# Designing a minibinder against H-NS

An arginine, with its long stem and a positively charged tip that donates hydrogen bonds, stands out from a helix of our target, the DNA-binding protein H-NS from Burkholderiaceae. All structures and changes in binding described here are computed predictions, not measurements.

Target sequence: MVSYQELLRQRLQLEADIAAARAAERRAVIAQIRRLMCEYRLTTRDVLPARASRRARPQQGPELYQDPVSGALWSGRGRPPRWLQGKERDLYRVSGGSGETVSE

Starting binder: SEEAEAAADLNLDVSNMSEDEAKQPLGESLQFVLDFSKKNGDAPVSEKDNARFMRKAAVVIKALKRYGDLRRKRLANQ

Predicted structure:
């Protein structure tokens, strides 16, 4: 009834089905993780390890200045923009203190 | 120096201690899960490697749910 060639075909098909099922489970788990992070408003940057790379990636620590009127941003590097020239930089500092969000 | 321990290693914000603790196991396991998915995609992997991935993912999901619970308690106390 069942030939050797048919058994071989069935084995190969079952192996493919198992691999597909495993991949589907991985995709489902990733989707659940993304959904939970979105629900709690977490980003990968919020939760990934910030070990010794804190200084190498100063996204939170760079001197960042913002004009509260226009919303213009300046990285603190190079020539200051017009809205900051002749003014006290500390008054416009945003990320120097880790960006205490003041959205009320 | 301003108490050089003010570095990121001292994430001991008083009002947020439980949330910071909930994030710790999340970071390492999440990195593994994301790297594994990016590396392998839908490709066949061994049963052992797949089991390892699923264990790490379960840790991430548990930590996310715990973080969500702590966050809800913090907001309820405000």
């Amino acid at each position: 009834m069942v030939s050797y060639q048919e058994l071989l075909r069935q084995r190969l098909q079952l192996e493919a089905d198992i691999a597909a099922a495993r991949a589907a489970e991985r995709r489902a788990v990733i989707a659940q993780i993304r959904r939970l992070m979105c629900e709690y408003r977490l980003t990968t940057r919020d939760v990934l390890p910030a070990r010794a790379s804190r200084r190498a990636r100063p996204q939170q620590g760079p001197e960042l200045y913002q004009d509260p009127v226009s919303g213009a941003l300046w990285s603190g590097r190079g020539r200051p923009p017009r809205w900051l020239q002749g003014k006290e930089r500390d008054l416009y500092r945003v990320s120097g203190g880790s960006g205490e969000t003041v959205s009320e | 120096s301003e108490e050089a321990e003010a570095a990121a290693d001292l994430n001991l914000d008083v009002s947020n201690m439980s949330e910071d603790e909930a994030k710790q196991p999340l970071g390492e396991s999440l990195q593994f899960v994301l790297d594994f998915s990016k590396k392998n995609g839908d490709a066949p992997v061994s049963e052992k490697d797949n089991a390892r991935f699923m264990r790490k993912a379960a840790v991430v999901i548990k930590a996310l749910k715990r973080y969500g619970d702590l966050r809800r308690k913090r907001l309820a106390n405000q």

That arginine is the target's Arg26, and the binder's loop between its second and third helices lies beside it. Those helices meet a greasier stretch of the target, from Val29 to Leu48. Each design is compared with the current lead, the best so far, which at first is the starting binder. Replacements are always made in the binder.

## Asparagine in place of Ala43

Problem: Does asparagine in place of Ala43 improve predicted recognition of the target?

Solution: No, recognition is essentially unaffected. Either loop residue hydrogen-bonds to the target's Arg26 through its backbone, so the side chain probably matters little.

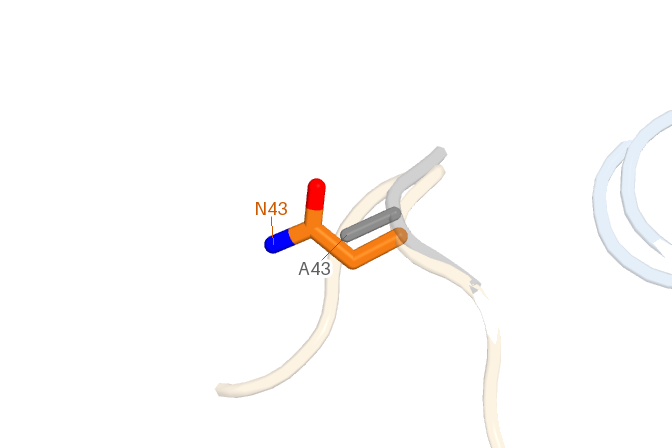
Asparagine in place of Ala43, with no target residue near enough to draw; close-ups show old side chains in gray, new ones in orange and target residues in blue. Only one of the repeated predictions is pictured each time, with dashes for its possible hydrogen bonds; the text follows the consensus of the predictions, so the two can differ.

## Arginine in place of Phe53

Problem: Suppose arginine stood in place of Phe53. Would the predicted binding be poorer?

Solution: Yes, poorer. The third-helix phenylalanine rests on the target's Arg26 and Ile30, while the variant cannot be placed reliably. Arginine probably suits neither the like charge of one neighbor nor the greasiness of the other.

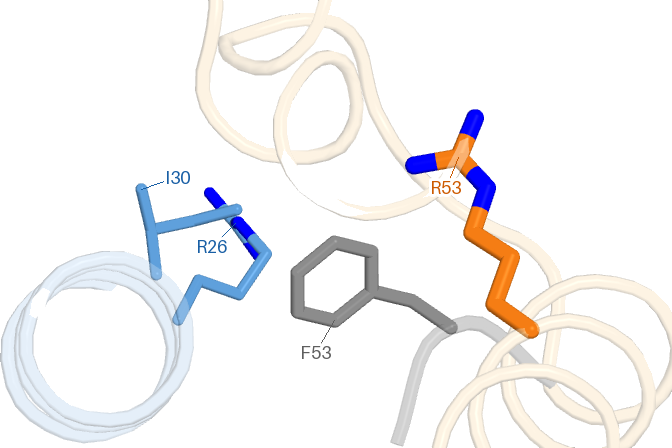
Arginine in place of Phe53, overlaid on the earlier pose beside target Arg26 and Ile30.

## Valine in place of Leu30

Problem: Plainly, is valine in place of Leu30 predicted to help or harm binding?

Solution: It harms. From the second helix, leucine reaches the target's Met37, Val47 and Leu48. Valine keeps only Val47, and is apparently too short to fill this hydrophobic patch.

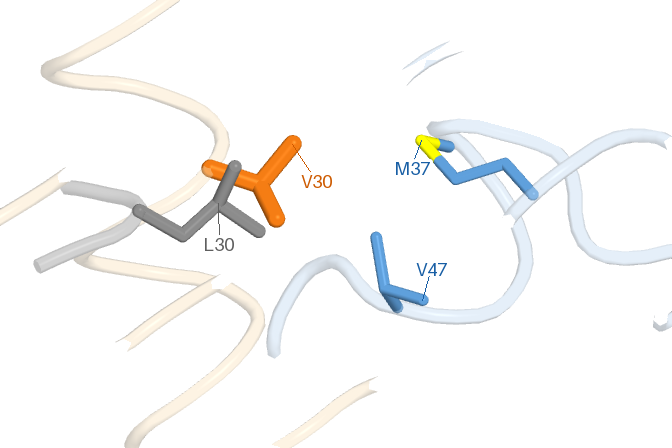
Valine in place of Leu30, near target Met37 and Val47.

## Leucine in place of Asp42, tyrosines in place of Glu47 and Leu64

Problem: Do leucine in place of Asp42 and tyrosines in place of Glu47 and Leu64 improve predicted recognition?

Solution: No, it worsens greatly, and no dependable pose emerges. In the current lead, Asp42 touches target Ala23 and forms a salt bridge with target Arg27, Glu47 lies against target Arg22, and Leu64 nestles among target Ile33, Leu36 and Met37. Lost charge pairing or crowding could be responsible, but no single replacement can be blamed.

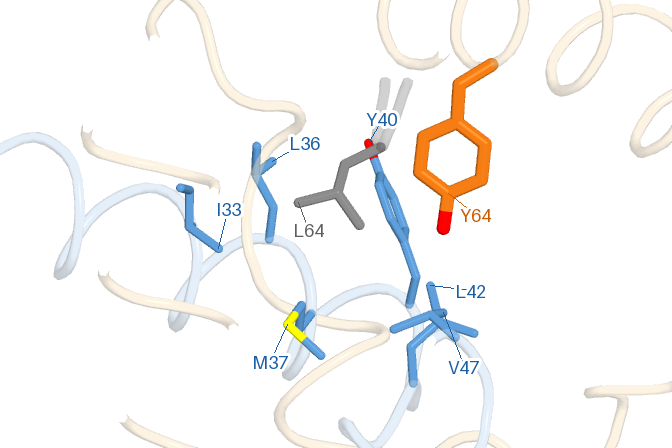
Tyrosine in place of Leu64, overlaid on the earlier pose near target Ile33, Leu36 and Met37.

## Valine in place of Glu28

Problem: With valine in place of Glu28, would we expect a poorer binder?

Solution: No, one about as good as before. Both second-helix side chains merely graze the target's Pro49. The binder's Gln31 gains contact with that proline, to no evident benefit.

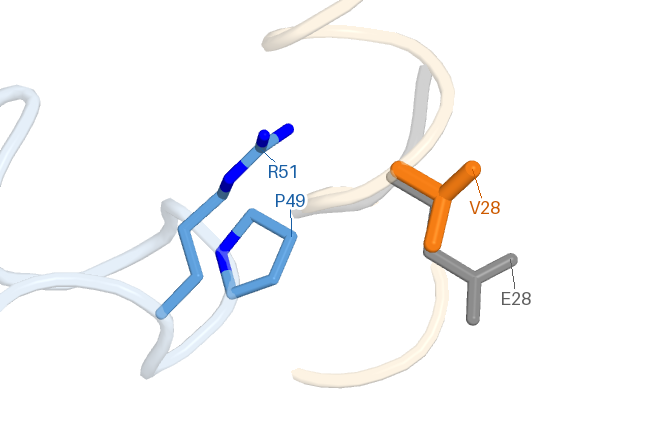
Valine in place of Glu28, near target Pro49 and Arg51.

## Lysine in place of Glu47

Problem: Does lysine in place of Glu47 help or harm predicted binding?

Solution: Neither, really. Both lie against the target's Arg22 from the start of the third helix. Since reversing the charge changes so little, the contact probably relies on the side chain's stem.

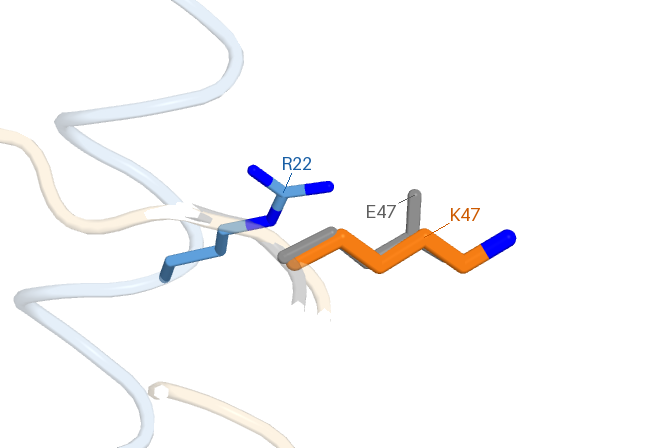
Lysine in place of Glu47, beside target Arg22.

## Tyrosine in place of Lys65

Problem: Does tyrosine in place of Lys65 confer better predicted recognition?

Solution: Yes, recognition improves. The third-helix lysine only brushes the target's Gln32, Leu36 and Tyr40. Tyrosine hydrogen-bonds to Gln32 and covers Leu36, and the binder's Leu64 now meets target Tyr40. The broad ring seems to outweigh contacts lost from binder Ala57 to target Val29 and binder Ile61 to target Gln32. This design becomes the current lead.

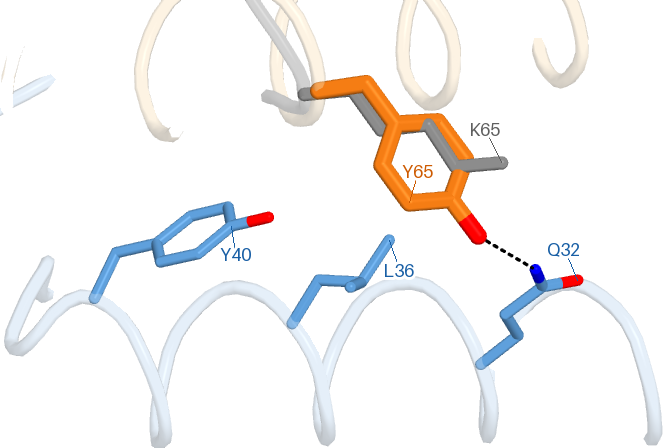
Tyrosine in place of Lys65, with target Gln32, Leu36 and Tyr40.

## Methionine in place of Leu26

Problem: Suppose methionine took the place of Leu26. Would modelled binding suffer?

Solution: No, it stays about the same. Methionine, similarly large and greasy, keeps the second helix against the target's Val47. A backbone hydrogen bond between binder Gly27 and that valine disappears at little apparent cost.

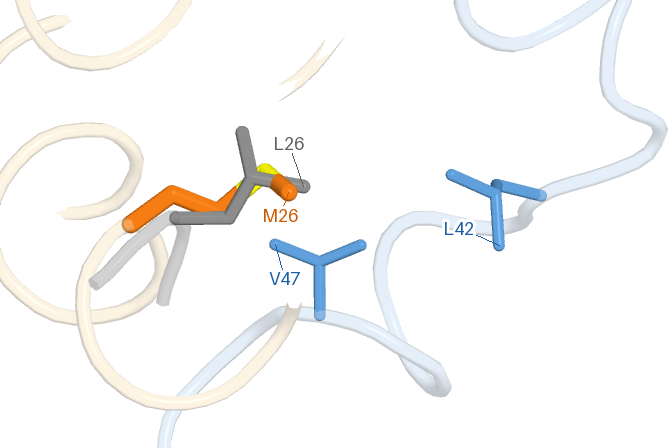
Methionine in place of Leu26, near target Leu42 and Val47.

## Glycine in place of Leu26

Problem: Is glycine in place of Leu26 expected to help or harm binding?

Solution: It harms. Glycine loses hold of the target's Val47 and the pose shifts. Binder Lys23 and Gly27 also leave that valine, and binder Leu64 leaves target Tyr40, though binder Ala57 regains target Val29. Taken with methionine, this suggests the position needs hydrophobic bulk.

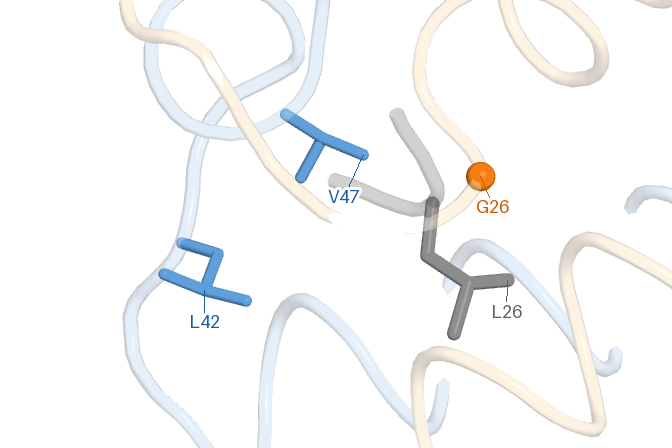
Glycine in place of Leu26, near target Leu42 and Val47.

## Proline in place of Leu30

Problem: Does proline in place of Leu30 improve computed recognition?

Solution: No, it becomes far worse, with no trustworthy pose. Like valine, proline probably lacks leucine's reach across the target's Met37, Val47 and Leu48. It also cannot donate a backbone hydrogen bond and may distort the helix.

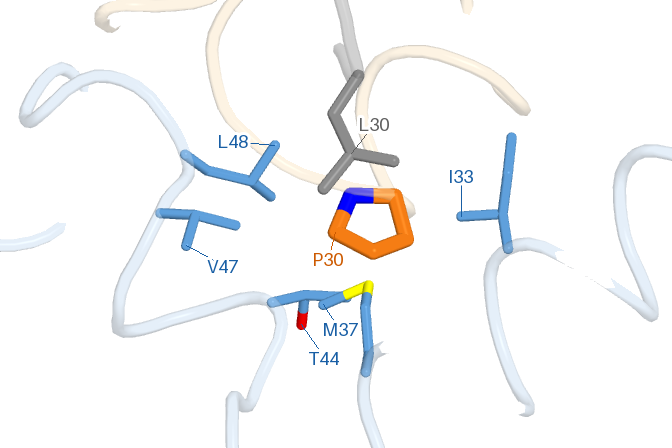
Proline in place of Leu30, overlaid on the earlier pose near target Met37, Val47 and Leu48.

## Asparagine in place of Phe36

Problem: Suppose asparagine were present in place of Phe36. Would the binder be predicted to bind more poorly?

Solution: Yes, much more poorly. The second-helix ring lies against the target's Arg26, which asparagine scarcely reaches. Binder Asn50 loses its hydrogen bond to that arginine and binder Pro44 leaves target Ala19, although some third-helix packing returns. The ring may support this whole end of the interface.

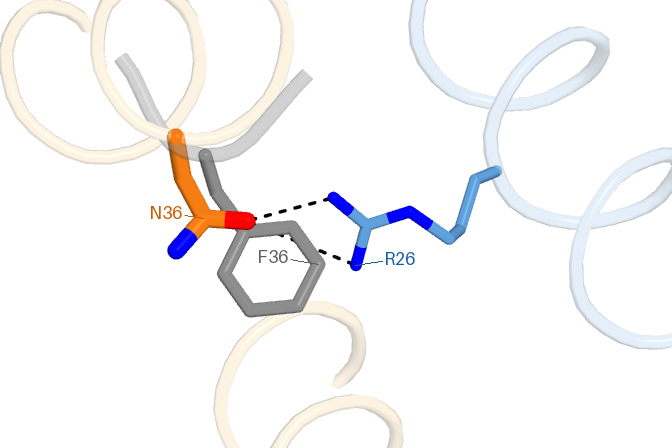
Asparagine in place of Phe36, beside target Arg26.

## Phenylalanine in place of Leu64

Problem: Plainly, does phenylalanine in place of Leu64 help or harm modelled binding?

Solution: It harms. The ring keeps the target's Leu36, Met37 and Tyr40 and trades Ile33 for Leu42. That exchange hardly explains the result, but a rigid ring may fit this hollow less comfortably than a branched chain.

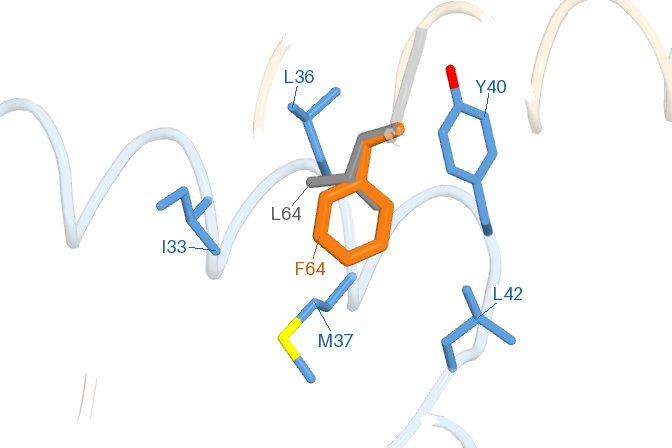
Phenylalanine in place of Leu64, among target Ile33, Leu36, Met37, Tyr40 and Leu42.

## Histidine in place of Tyr67

Problem: Is histidine in place of Tyr67 predicted to improve recognition?

Solution: No, recognition is about unchanged. Late in the third helix, the smaller ring keeps the target's Leu42 but gives up its Tyr40, while binder Lys23 and Gly27 release target Val47. These contacts appear dispensable here.

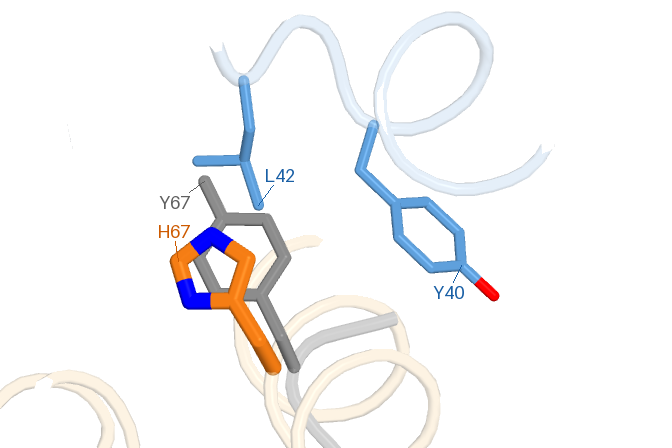
Histidine in place of Tyr67, near target Tyr40 and Leu42.

## Phenylalanine in place of Val45

Problem: Suppose the loop carried phenylalanine in place of Val45. Would predicted binding be poorer?

Solution: No, far better. Valine now only skims the target's Arg22 and Arg26, whereas phenylalanine presses against Arg26, plausibly because aromatic faces suit arginine. The binder's Phe36 leaves that arginine, and its Lys23 and Gly27 leave target Val47, but its Leu34, Ala57 and Ile61 gain target Leu48, Val29 and Gln32, respectively. This design is now the current lead.

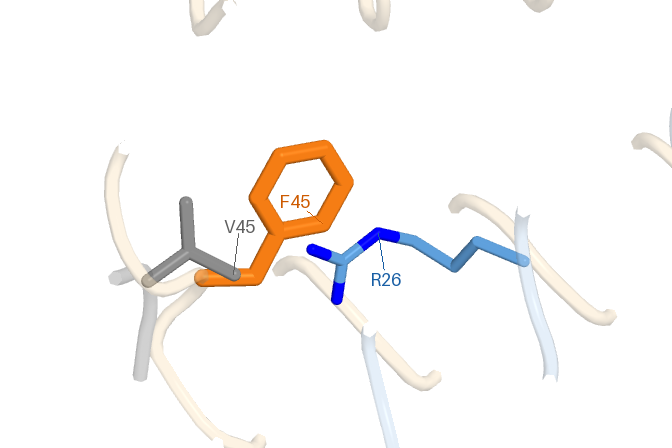
Phenylalanine in place of Val45, beside target Arg26.

## Valine in place of Leu30, glutamine in place of Leu34, aspartate in place of Pro44

Problem: Do valine in place of Leu30, glutamine in place of Leu34 and aspartate in place of Pro44 help or harm predicted binding?

Solution: Together they harm it greatly. Val30 touches target Ile33 and Met37 but loses target Val47 and Leu48. Polar Gln34 also abandons Leu48, and Asp44 loses proline's faint contact with target Ala19. Uncovering the hydrophobic patch is a likely cause, and Val30 already hurts alone, but each replacement's share is unknown.

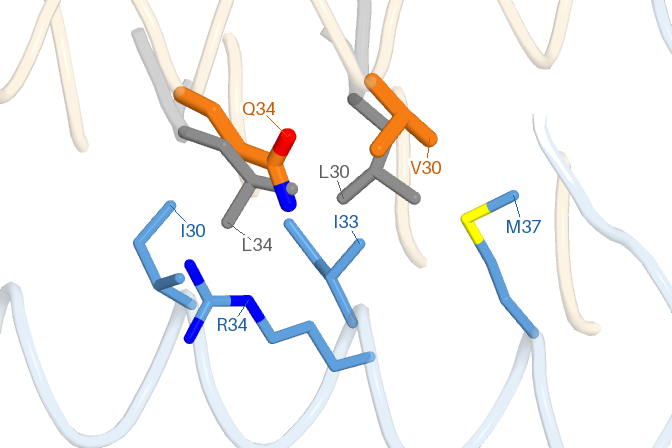
Valine in place of Leu30 and glutamine in place of Leu34, near target Ile30, Ile33, Arg34 and Met37.

## Leucine in place of Tyr65

Problem: Does leucine in place of Tyr65 give better modelled recognition?

Solution: No, recognition worsens. In the current lead, tyrosine spans the target's Leu36 and Tyr40, but leucine reaches only Leu36. A new salt bridge from binder Glu47 to target Arg22 does not compensate. Since lysine also trails tyrosine, the ring's breadth probably matters.

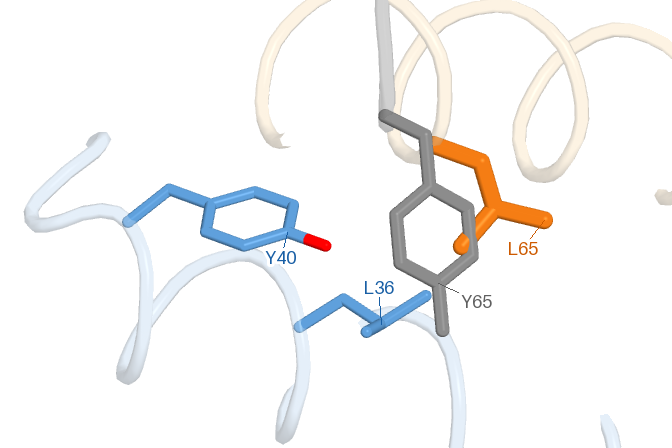
Leucine in place of Tyr65, beside target Leu36 and Tyr40.

## Alanine in place of Glu3, glutamate in place of Gln24, valine in place of Phe45

Problem: Suppose we had alanine in place of Glu3, glutamate in place of Gln24 and valine in place of Phe45. Would we expect a poorer binder?

Solution: Yes, a far poorer one. Positions 3 and 24, in the first and second helices, make no lasting target contact before or after. Valine only grazes target Arg22 and Arg26, and binder Leu34 leaves target Leu48, though binder Phe36 and Gly41 return to Arg26. Losing the ring is the likeliest cause, given its earlier effect alone, but the other replacements may contribute.

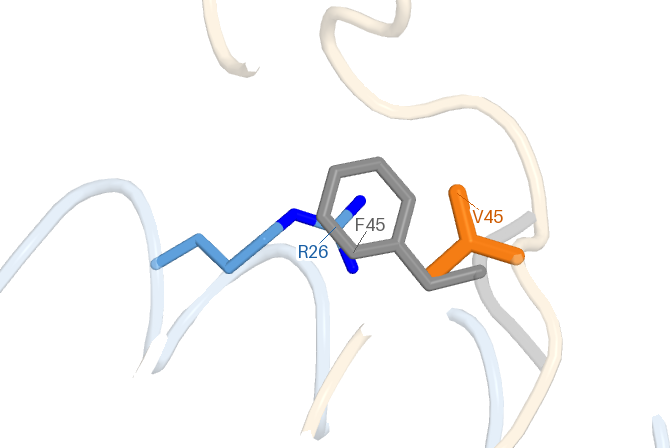
Valine in place of Phe45, beside target Arg26.

## Valine in place of Phe45, glutamine in place of Asn50, isoleucine in place of Leu64

Problem: Are valine in place of Phe45, glutamine in place of Asn50 and isoleucine in place of Leu64 predicted to help or harm binding?

Solution: They help. Asn50, in the third helix, touches target Arg22 and hydrogen-bonds to target Arg26. The longer glutamine lies against both and hydrogen-bonds to the target's Glu25, Arg26 and Arg22 backbone. Val45 now touches Arg26 and bonds to Arg22 through its own backbone. Ile64 keeps target Leu36 and Tyr40, exchanging target Met37 for Leu42.

Binder Phe36 and Gly41 rejoin Arg26, while binder Asp69 and Arg71 lose hydrogen bonds to Tyr40. The richer polar network may make the ring at position 45 unnecessary, but the credit belongs to the combination, which becomes the current lead.

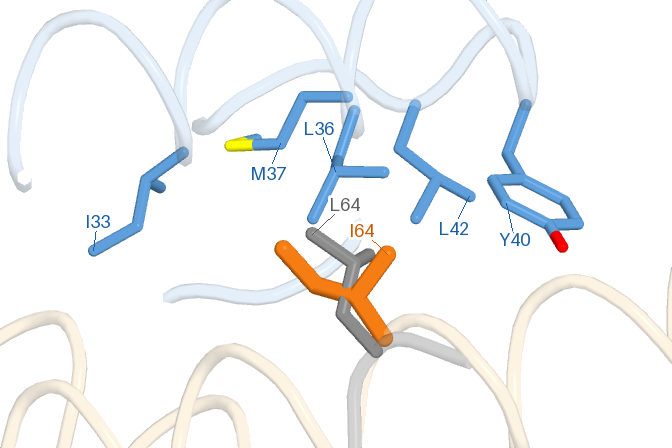
Isoleucine in place of Leu64, among target Ile33, Leu36, Met37, Tyr40 and Leu42.

## Arginine in place of Gln24, aspartate in place of Val33, histidine in place of Ser46

Problem: Do arginine in place of Gln24, aspartate in place of Val33 and histidine in place of Ser46 improve predicted recognition?

Solution: No, it worsens sharply, and the pose becomes uncertain. In the current lead, Gln24 has no stable target contact, Val33 brushes target Ile30 and Ile33, and the loop's Ser46 brushes target Arg22. Such light contacts explain little, although aspartate may bury a charge beside the isoleucines.

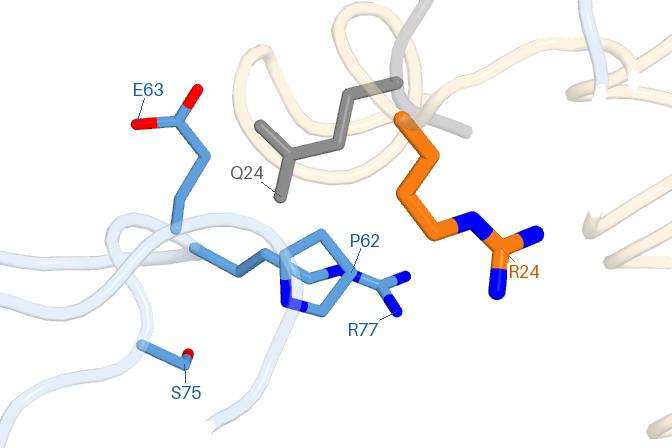
Arginine in place of Gln24, overlaid on the earlier pose near target Pro62, Glu63, Ser75 and Arg77.

## The best design

The best design carries glutamine in place of Asn50, isoleucine in place of Leu64 and tyrosine in place of Lys65, with position 45 back at valine. It is predicted to bind far better than the starting binder, through a confidently modelled interface.

Final binder: SEEAEAAADLNLDVSNMSEDEAKQPLGESLQFVLDFSKKNGDAPVSEKDQARFMRKAAVVIKAIYRYGDLRRKRLANQ

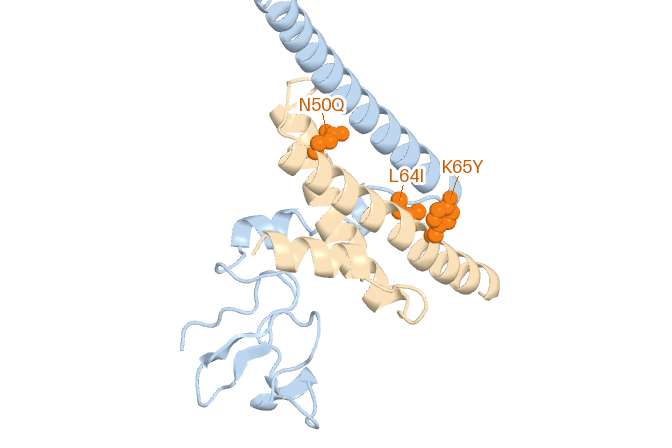
The final complex, with the target pale blue, the binder pale orange and side chains that differ from the start as orange spheres.

## What this target wants

Around the target's Arg26, the predictions favor aromatic rings and hydrogen-bonding partners. The binder's Phe36 and Phe53 supply the rings, and its loop backbone supplies carbonyls, with binder Asp42 pairing with target Arg27 nearby. Either phenylalanine at binder position 45, or valine there together with Gln50 and Ile64, does well, and the combination does best.

At the target's Met37, Val47 and Leu48, they favor large aliphatic side chains: leucine at binder position 30 and leucine or methionine at 26, with Leu34 alongside. At the target's Leu36, Tyr40 and Leu42, they favor leucine or isoleucine at binder position 64 and tyrosine at 65. Binder positions 28, 43, 47 and 67 tolerate the replacements tried.

The predictions disfavor polar or charged residues in place of the binder's Phe36 and Phe53, short side chains at its positions 26 and 30, proline at 30 and an aromatic ring at 64.